# A minibinder against a DUF4399 domain

A tryptophan marks an aromatic-rich strand of the target, a DUF4399 domain-containing protein from an Acidobacteriota bacterium. The structures and mutation effects described here all came from computation, not experiment.

Target: MAGLVLVPALAVFGCGGGGGGMEAEPEMADEPMEEEAPAPTGPPRVFFVAPLDGDQISSDHDVEVEFGAENYMISAIPEGFDPEADEPRADMGHYHLGVDTGCLPAGEIIPEGQGWVHFGDGSNVFTLQVEPAAYELTVQIGDDLHRTQEGLCETISIEVADGI

Starting 74-residue binder: QPPRRIIFIFPVGGGRLSVAIVYNSDGEVTVRVEYDDDDDDDDYDYTYHIDDNDSVVVRVSVAGMSFVFSLPIR

Structure prediction before any mutation:
Amino acid sequence: MAGLVLVPALAVFGCGGGGGGMEAEPEMADEPMEEEAPAPTGPPRVFFVAPLDGDQISSDHDVEVEFGAENYMISAIPEGFDPEADEPRADMGHYHLGVDTGCLPAGEIIPEGQGWVHFGDGSNVFTLQVEPAAYELTVQIGDDLHRTQEGLCETISIEVADGI
Amino acid sequence: QPPRRIIFIFPVGGGRLSVAIVYNSDGEVTVRVEYDDDDDDDDYDYTYHIDDNDSVVVRVSVAGMSFVFSLPIR
């Protein structure tokens, strides 16, 4: 089957860094070599892609929010997950938005109230429509039980204002 | 002073979920939840309450998923 040679073009996903041109030695007749280089390693982090800290947004526009993460897997809470019986998956979680609330310490459960929004479906993009004011917005990752982890939080300040 | 209105709008389950929380000038809270997709028979449910910390907490079930939204009163 000639189709095993069709994957070398996907090396474009390896763009962006140093010399990852090493080939793995082939060891099996029909299995293609995994072309994916290991992802860069580093501390896990979460951040706002939009808005940015210090942004001023006209009250005539919606606030478009986008979260991002590095070195961490974002995954929806499994369908049928029982928080009283099931174990949270290791190294996976989902975003939470805190409105006028800051980062929670590691190991805490992100509450269902107190300005928190839970994105258990794995969403990272949404829109806010709010009154003109200054807001603190926090993005924090929690696992399947909404438990926080060290280093997975960012707080920004934005202003929504009339006449700008 | 609390925000007078916040609306969260996001895609979920192939549709759009809109959750509005409004503080009226008399201190009453209005919650409105809408879910719109191409399927007329979609089921969704929501409830809300004000918790002991004066936050409005809205729980939504849609497309087999649960969501929680809150807004502190101050």

Binder strand 6 began paired with the target strand carrying that tryptophan, W116, and binder strand 1 with target T127 and Q129. Each round mutated the template, meaning the best design up to that point.

## The N-terminus and strand 6

Round 1. The short version for Q1P: likely better binding. Binder Q1, in the terminal loop, had no lasting contact, whereas proline grazed target D100, A134 and Y135. Its rigid ring may have steadied the terminus. Q1P became the template.

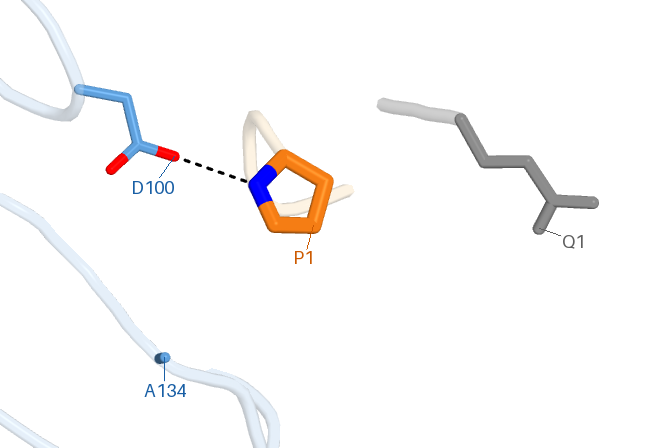
Q1P near target D100 and A134, with the old side chain gray, the new one orange and target residues blue. These views use one predicted model apiece and draw its polar contacts as dashes; only those that persist from model to model count as bonds in the text.

Round 2. Against the target, M65N+V68F+F69W was predicted to perform on par with the template. On strand 6, N65 lost target D121, position 68 moved its backbone pairing from target H118 to G120, and position 69 left target V117 for F119 and D121. The binder had shifted, perhaps to fit the larger rings, and the template stayed.

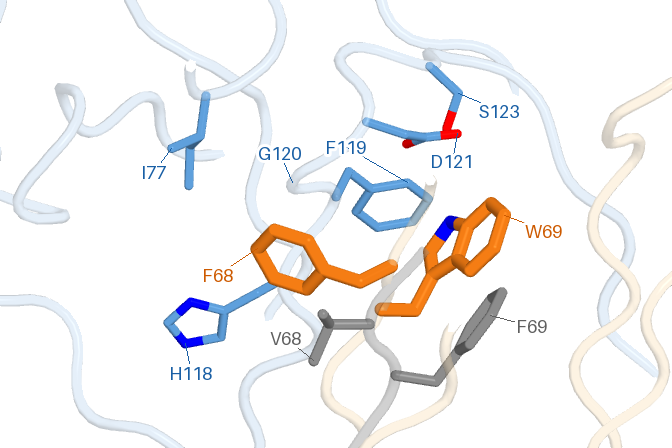
V68F+F69W with target I77, H118, F119, G120 and D121.

Round 3. The F67L variant showed poorer predicted binding. Binder F67 had rested against target D121, which the smaller leucine hardly reached. Further along strand 6, S70 lost its hydrogen bond to the target G115 backbone, suggesting a looser strand. The mutation was dropped.

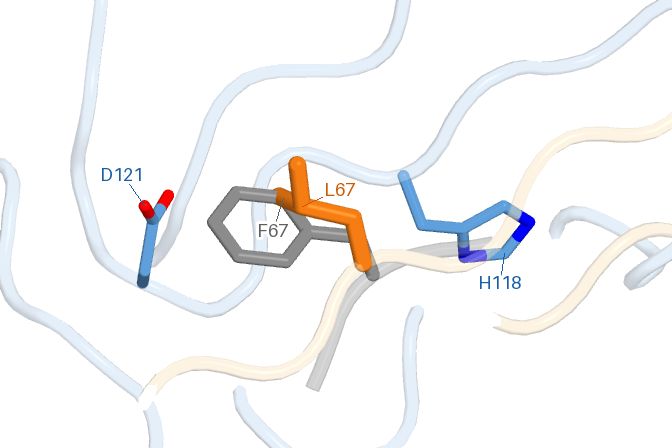
F67L beside target H118 and D121.

## Around target F119 and D121

Round 4. The short version for F10I: likely much better binding. On strand 1, F10 had contacted target F119 and F126, while isoleucine kept only F126. Binder F67 now reached F119, and binder S66 gained a backbone hydrogen bond with target G120. The compact, β-branched side chain probably made room for strand 6 to settle. The template became Q1P+F10I.

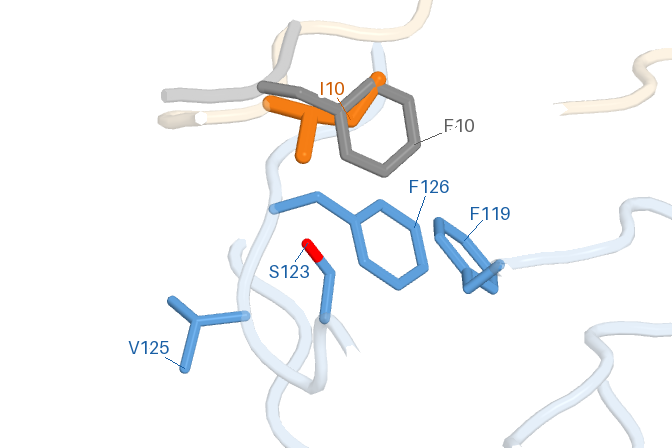
F10I among target F119, S123, V125 and F126.

Round 5. S66R was predicted to perform on par with the template. Binder S66 had paired through its backbone with target G120 and D121. Arginine kept G120, lost D121 and reached target F81, lying against it and hydrogen-bonding to its backbone. The exchange apparently evened out, and serine stayed.

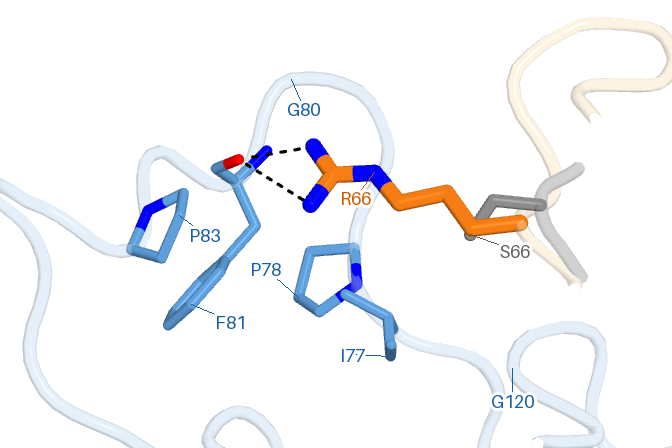
S66R with target I77, P78, G80, F81 and G120.

Round 6. The P2R+V57L+F69Y variant showed far poorer predicted binding. Position 2 lost a faint contact with target D100, and position 57, on strand 5, lost target E112. Tyrosine at 69 left target V117 and hydrogen-bonded to D121. Pulling a ring off a hydrophobic partner may have been costly, but W69 had also left V117 without a net penalty, so the cause remained unclear. The set was discarded.

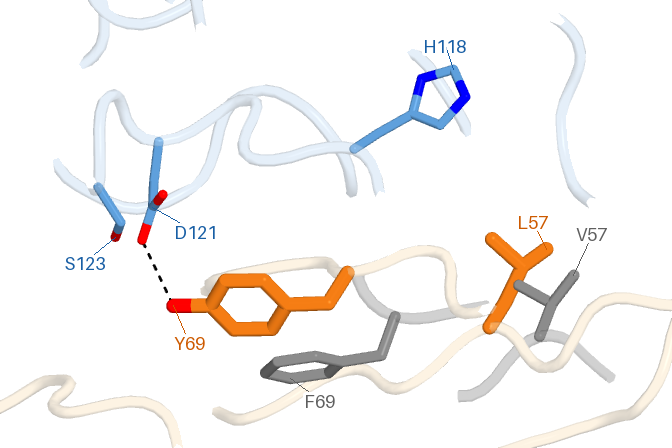
F69Y+V57L, with target H118, D121 and S123.

## Strand 1 and the flanking loops

Round 7. The short version for I10L+N53T+S55N: likely much worse binding. Leucine contacted target F119 as well as F126, as phenylalanine once had. In the loop before strand 5, T53 kept little of the contact with target Q114, while N55 added a hydrogen bond to the target G115 backbone. Binder S70 lost its pairing with target W116. Crowding at either position 10 or 55 could have disturbed strand 6, and the template was retained.

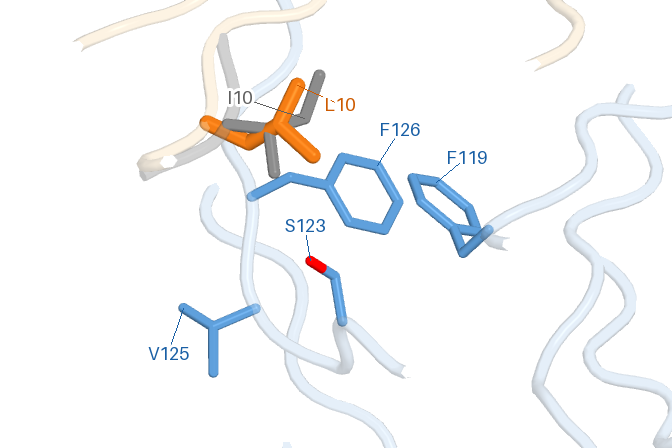
I10L among target F119, S123, V125 and F126.

Round 8. Against the target, R4N+I6T+S66N was predicted to perform far worse than the template. Position 4 lost a backbone hydrogen bond to target E131. Binder I6 had lain against target L128 and V130, but the smaller, polar threonine reached only V130. N66 lost the backbone pairing with target G120 and D121. Both strands seemed weakened, though no single mutation could be blamed, and none was kept.

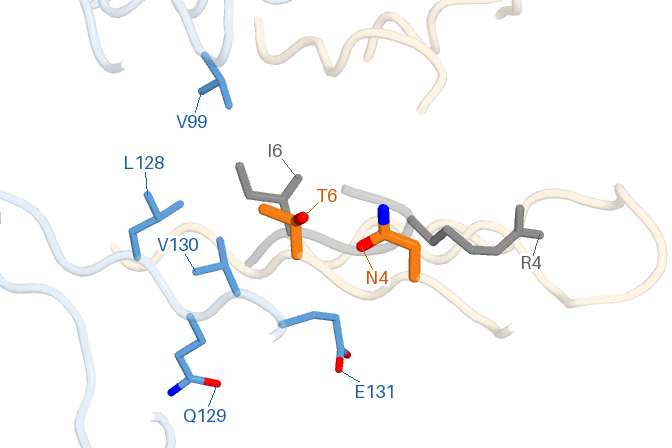
I6T+R4N near target V99, L128, V130 and E131.

Round 9. The I7R+D38P+T47D variant showed essentially unchanged predicted binding. Arginine preserved the backbone pairing and side-chain contact that I7 had made with target Q129. Binder positions 38, in a loop, and 47, on strand 4, stayed clear of the target. The template did not change.

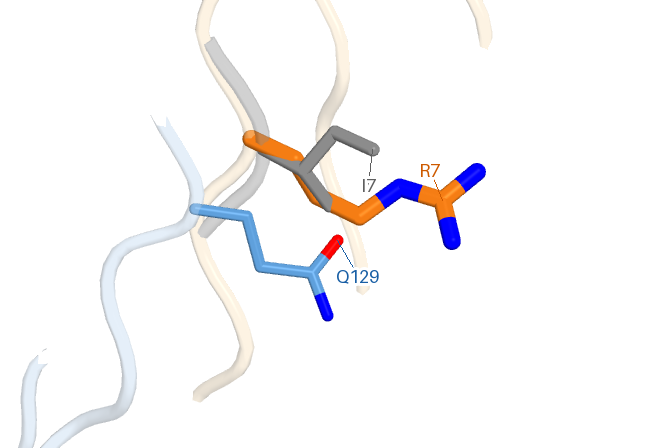
I7R beside target Q129.

## Where the binder strands meet the target

Round 10. The short version for P1Q+I7R+F67L: likely better binding. The restored Q1 only brushed target D100. R7 kept its pairing with target Q129 and this time added a further hydrogen bond to it. L67 held both target F119 and D121, as F67 had. Leucine had hurt alongside binder F10, so its fit may have depended on I10, although the gain could not be assigned to one mutation. The template became I7R+F10I+F67L.

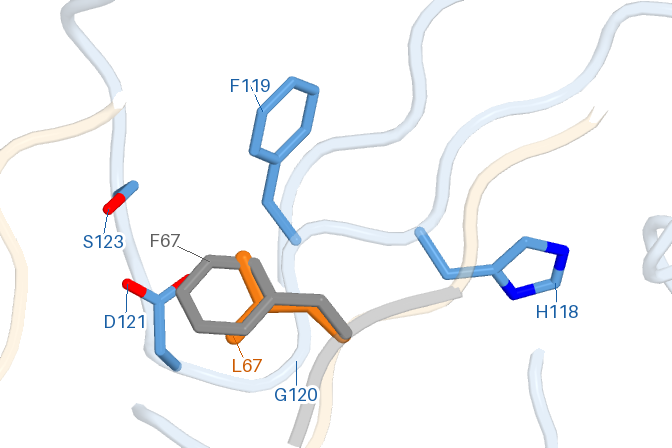
F67L with target H118, F119, G120 and D121.

Round 11. On this template, S66R was predicted to perform about as well as serine. Arginine again reached target F81, now keeping the backbone pairing with both G120 and D121. The cost of ordering a long, flexible side chain may have offset the added contact. It was not adopted.

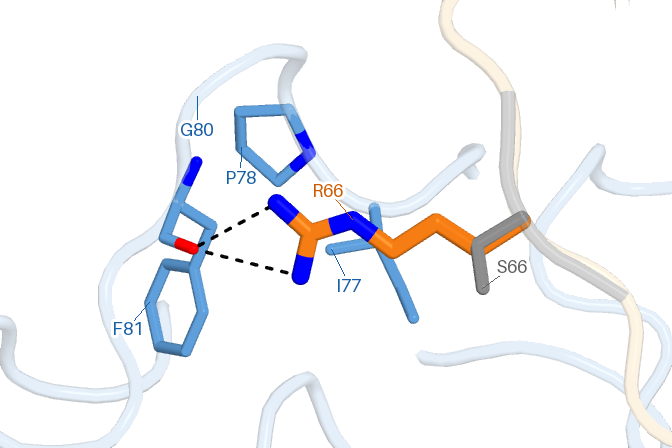
S66R near target I77, P78, G80 and F81.

Round 12. The N24Y+M65R+L67F variant showed much poorer predicted binding. Binder position 24, on strand 2, remained out of contact, and R65 lay against target D121 as methionine had. F67 failed to keep target F119, and binder S66 lost its pairing with target G120. The bulkier ring may have displaced this end of strand 6, though an indirect effect of Y24 was also possible. The set was rejected.

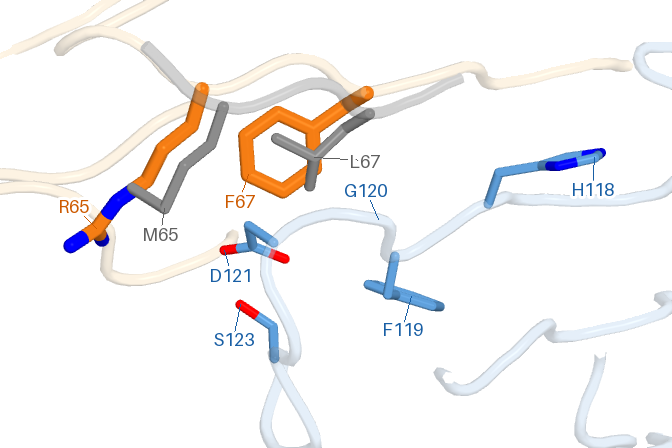
L67F+M65R with target H118, F119, G120 and D121.

## The rim of the interface

Round 13. The short version for R16E: likely no change. Neither side chain at this strand 2 position engaged the target, which probably explains why reversing the charge mattered so little. R16 stayed.

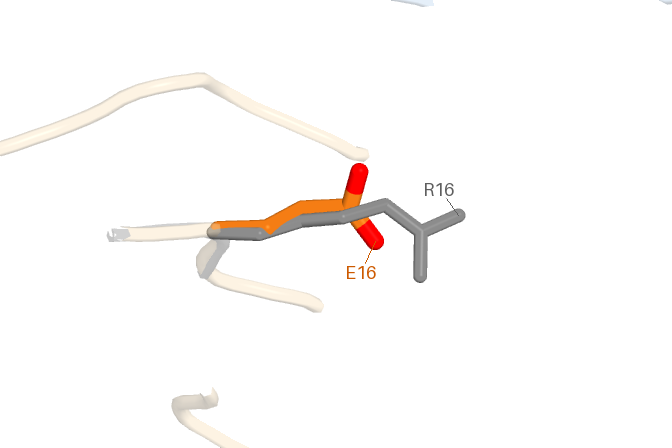
R16E, with no target residue close enough to be drawn.

Round 14. Against the target, D52E+M65R+S66R was predicted to match the template. Binder loop position 52 made no contact with either acid. R65 added target A76 to the existing D121 contact, and R66 reached target F81 with its backbone pairing intact. These peripheral additions were not carried forward.

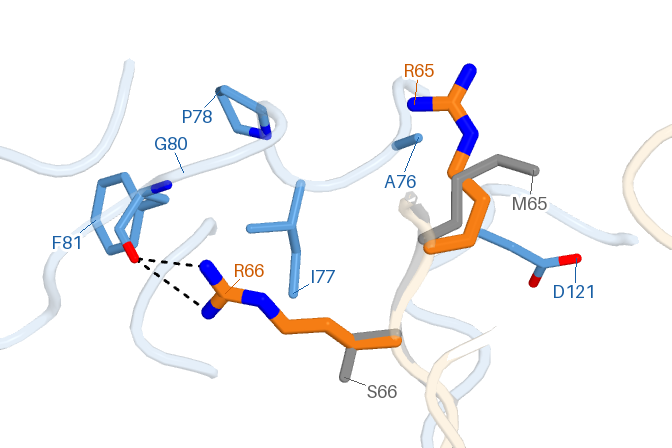
S66R+M65R with target A76, I77, F81 and D121.

Round 15. The M65R variant showed unchanged predicted binding. Arginine kept methionine's contact with target D121 and added A76, but formed no salt bridge with the aspartate. This pointed toward L67F or N24Y as the source of the loss in round 12. M65 was retained.

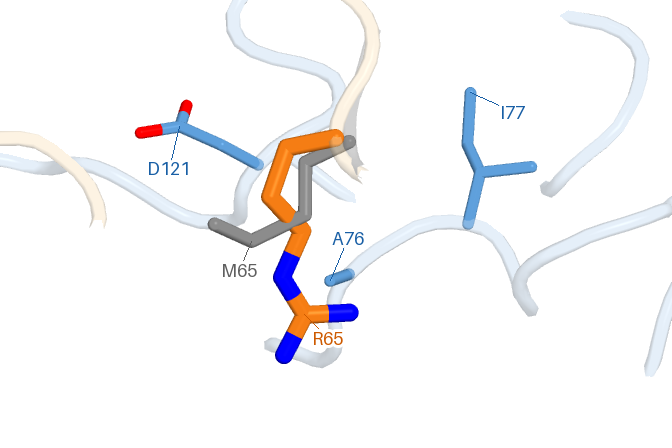
M65R beside target A76, I77 and D121.

Round 16. The short version for R4A: likely no change. In this template binder R4 only skimmed target E131, and alanine did the same, so the long side chain appeared dispensable. The template stood.

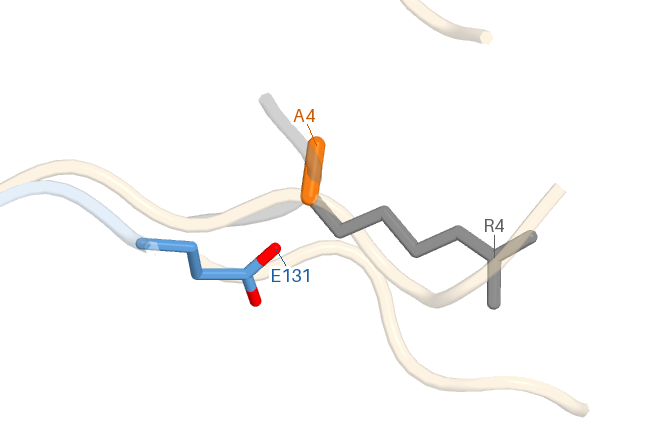
R4A beside target E131.

## What the target wants

The best design overall was the round 10 template, I7R+F10I+F67L. It had a confidently modelled interface and was predicted to bind far better than the start.

Final binder: QPPRRIRFIIPVGGGRLSVAIVYNSDGEVTVRVEYDDDDDDDDYDYTYHIDDNDSVVVRVSVAGMSLVFSLPIR

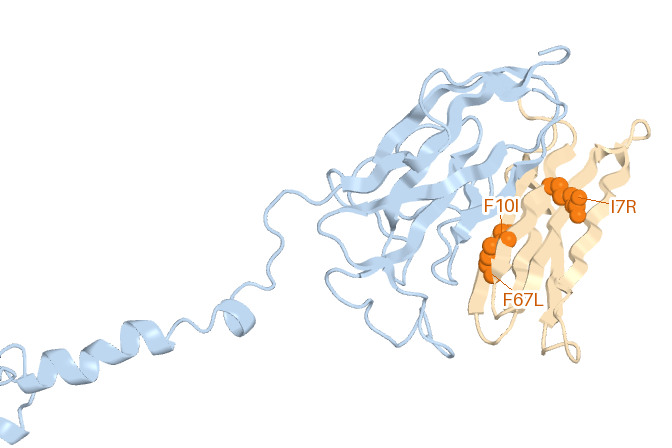
The final complex, with the target pale blue, the binder pale orange and side chains that differ from the start as orange spheres.

The predictions favored a binder paired with the target along both strands. On strand 1, binder R7 and I9 paired with target Q129 and T127. On strand 6, binder S66 paired with target G120 and D121, V68 with H118, and S70 with W116.

The favored side chains in the core were hydrophobic and moderately sized at key points: binder I6 against target L128 and V130, I10 against F126, and L67 against F119. Aromatic binder F8 and F69 covered target V117. Isoleucine at 10 gave the clearest single gain, and leucine at 67 was favored only in its company. Around the edge, binder R5 and R59 formed salt bridges with target E131 and E112, and R7 hydrogen-bonded to Q129, though none of these was tested alone.

The predictions argued against phenylalanine at binder position 10 and against changes that loosen the pairing with target W116 or G120. More tentatively, since they came in combinations, they disfavored leucine at 10, threonine at 6 and tyrosine at 69. Arginines reaching for the rim from positions 65 and 66 brought no predicted benefit.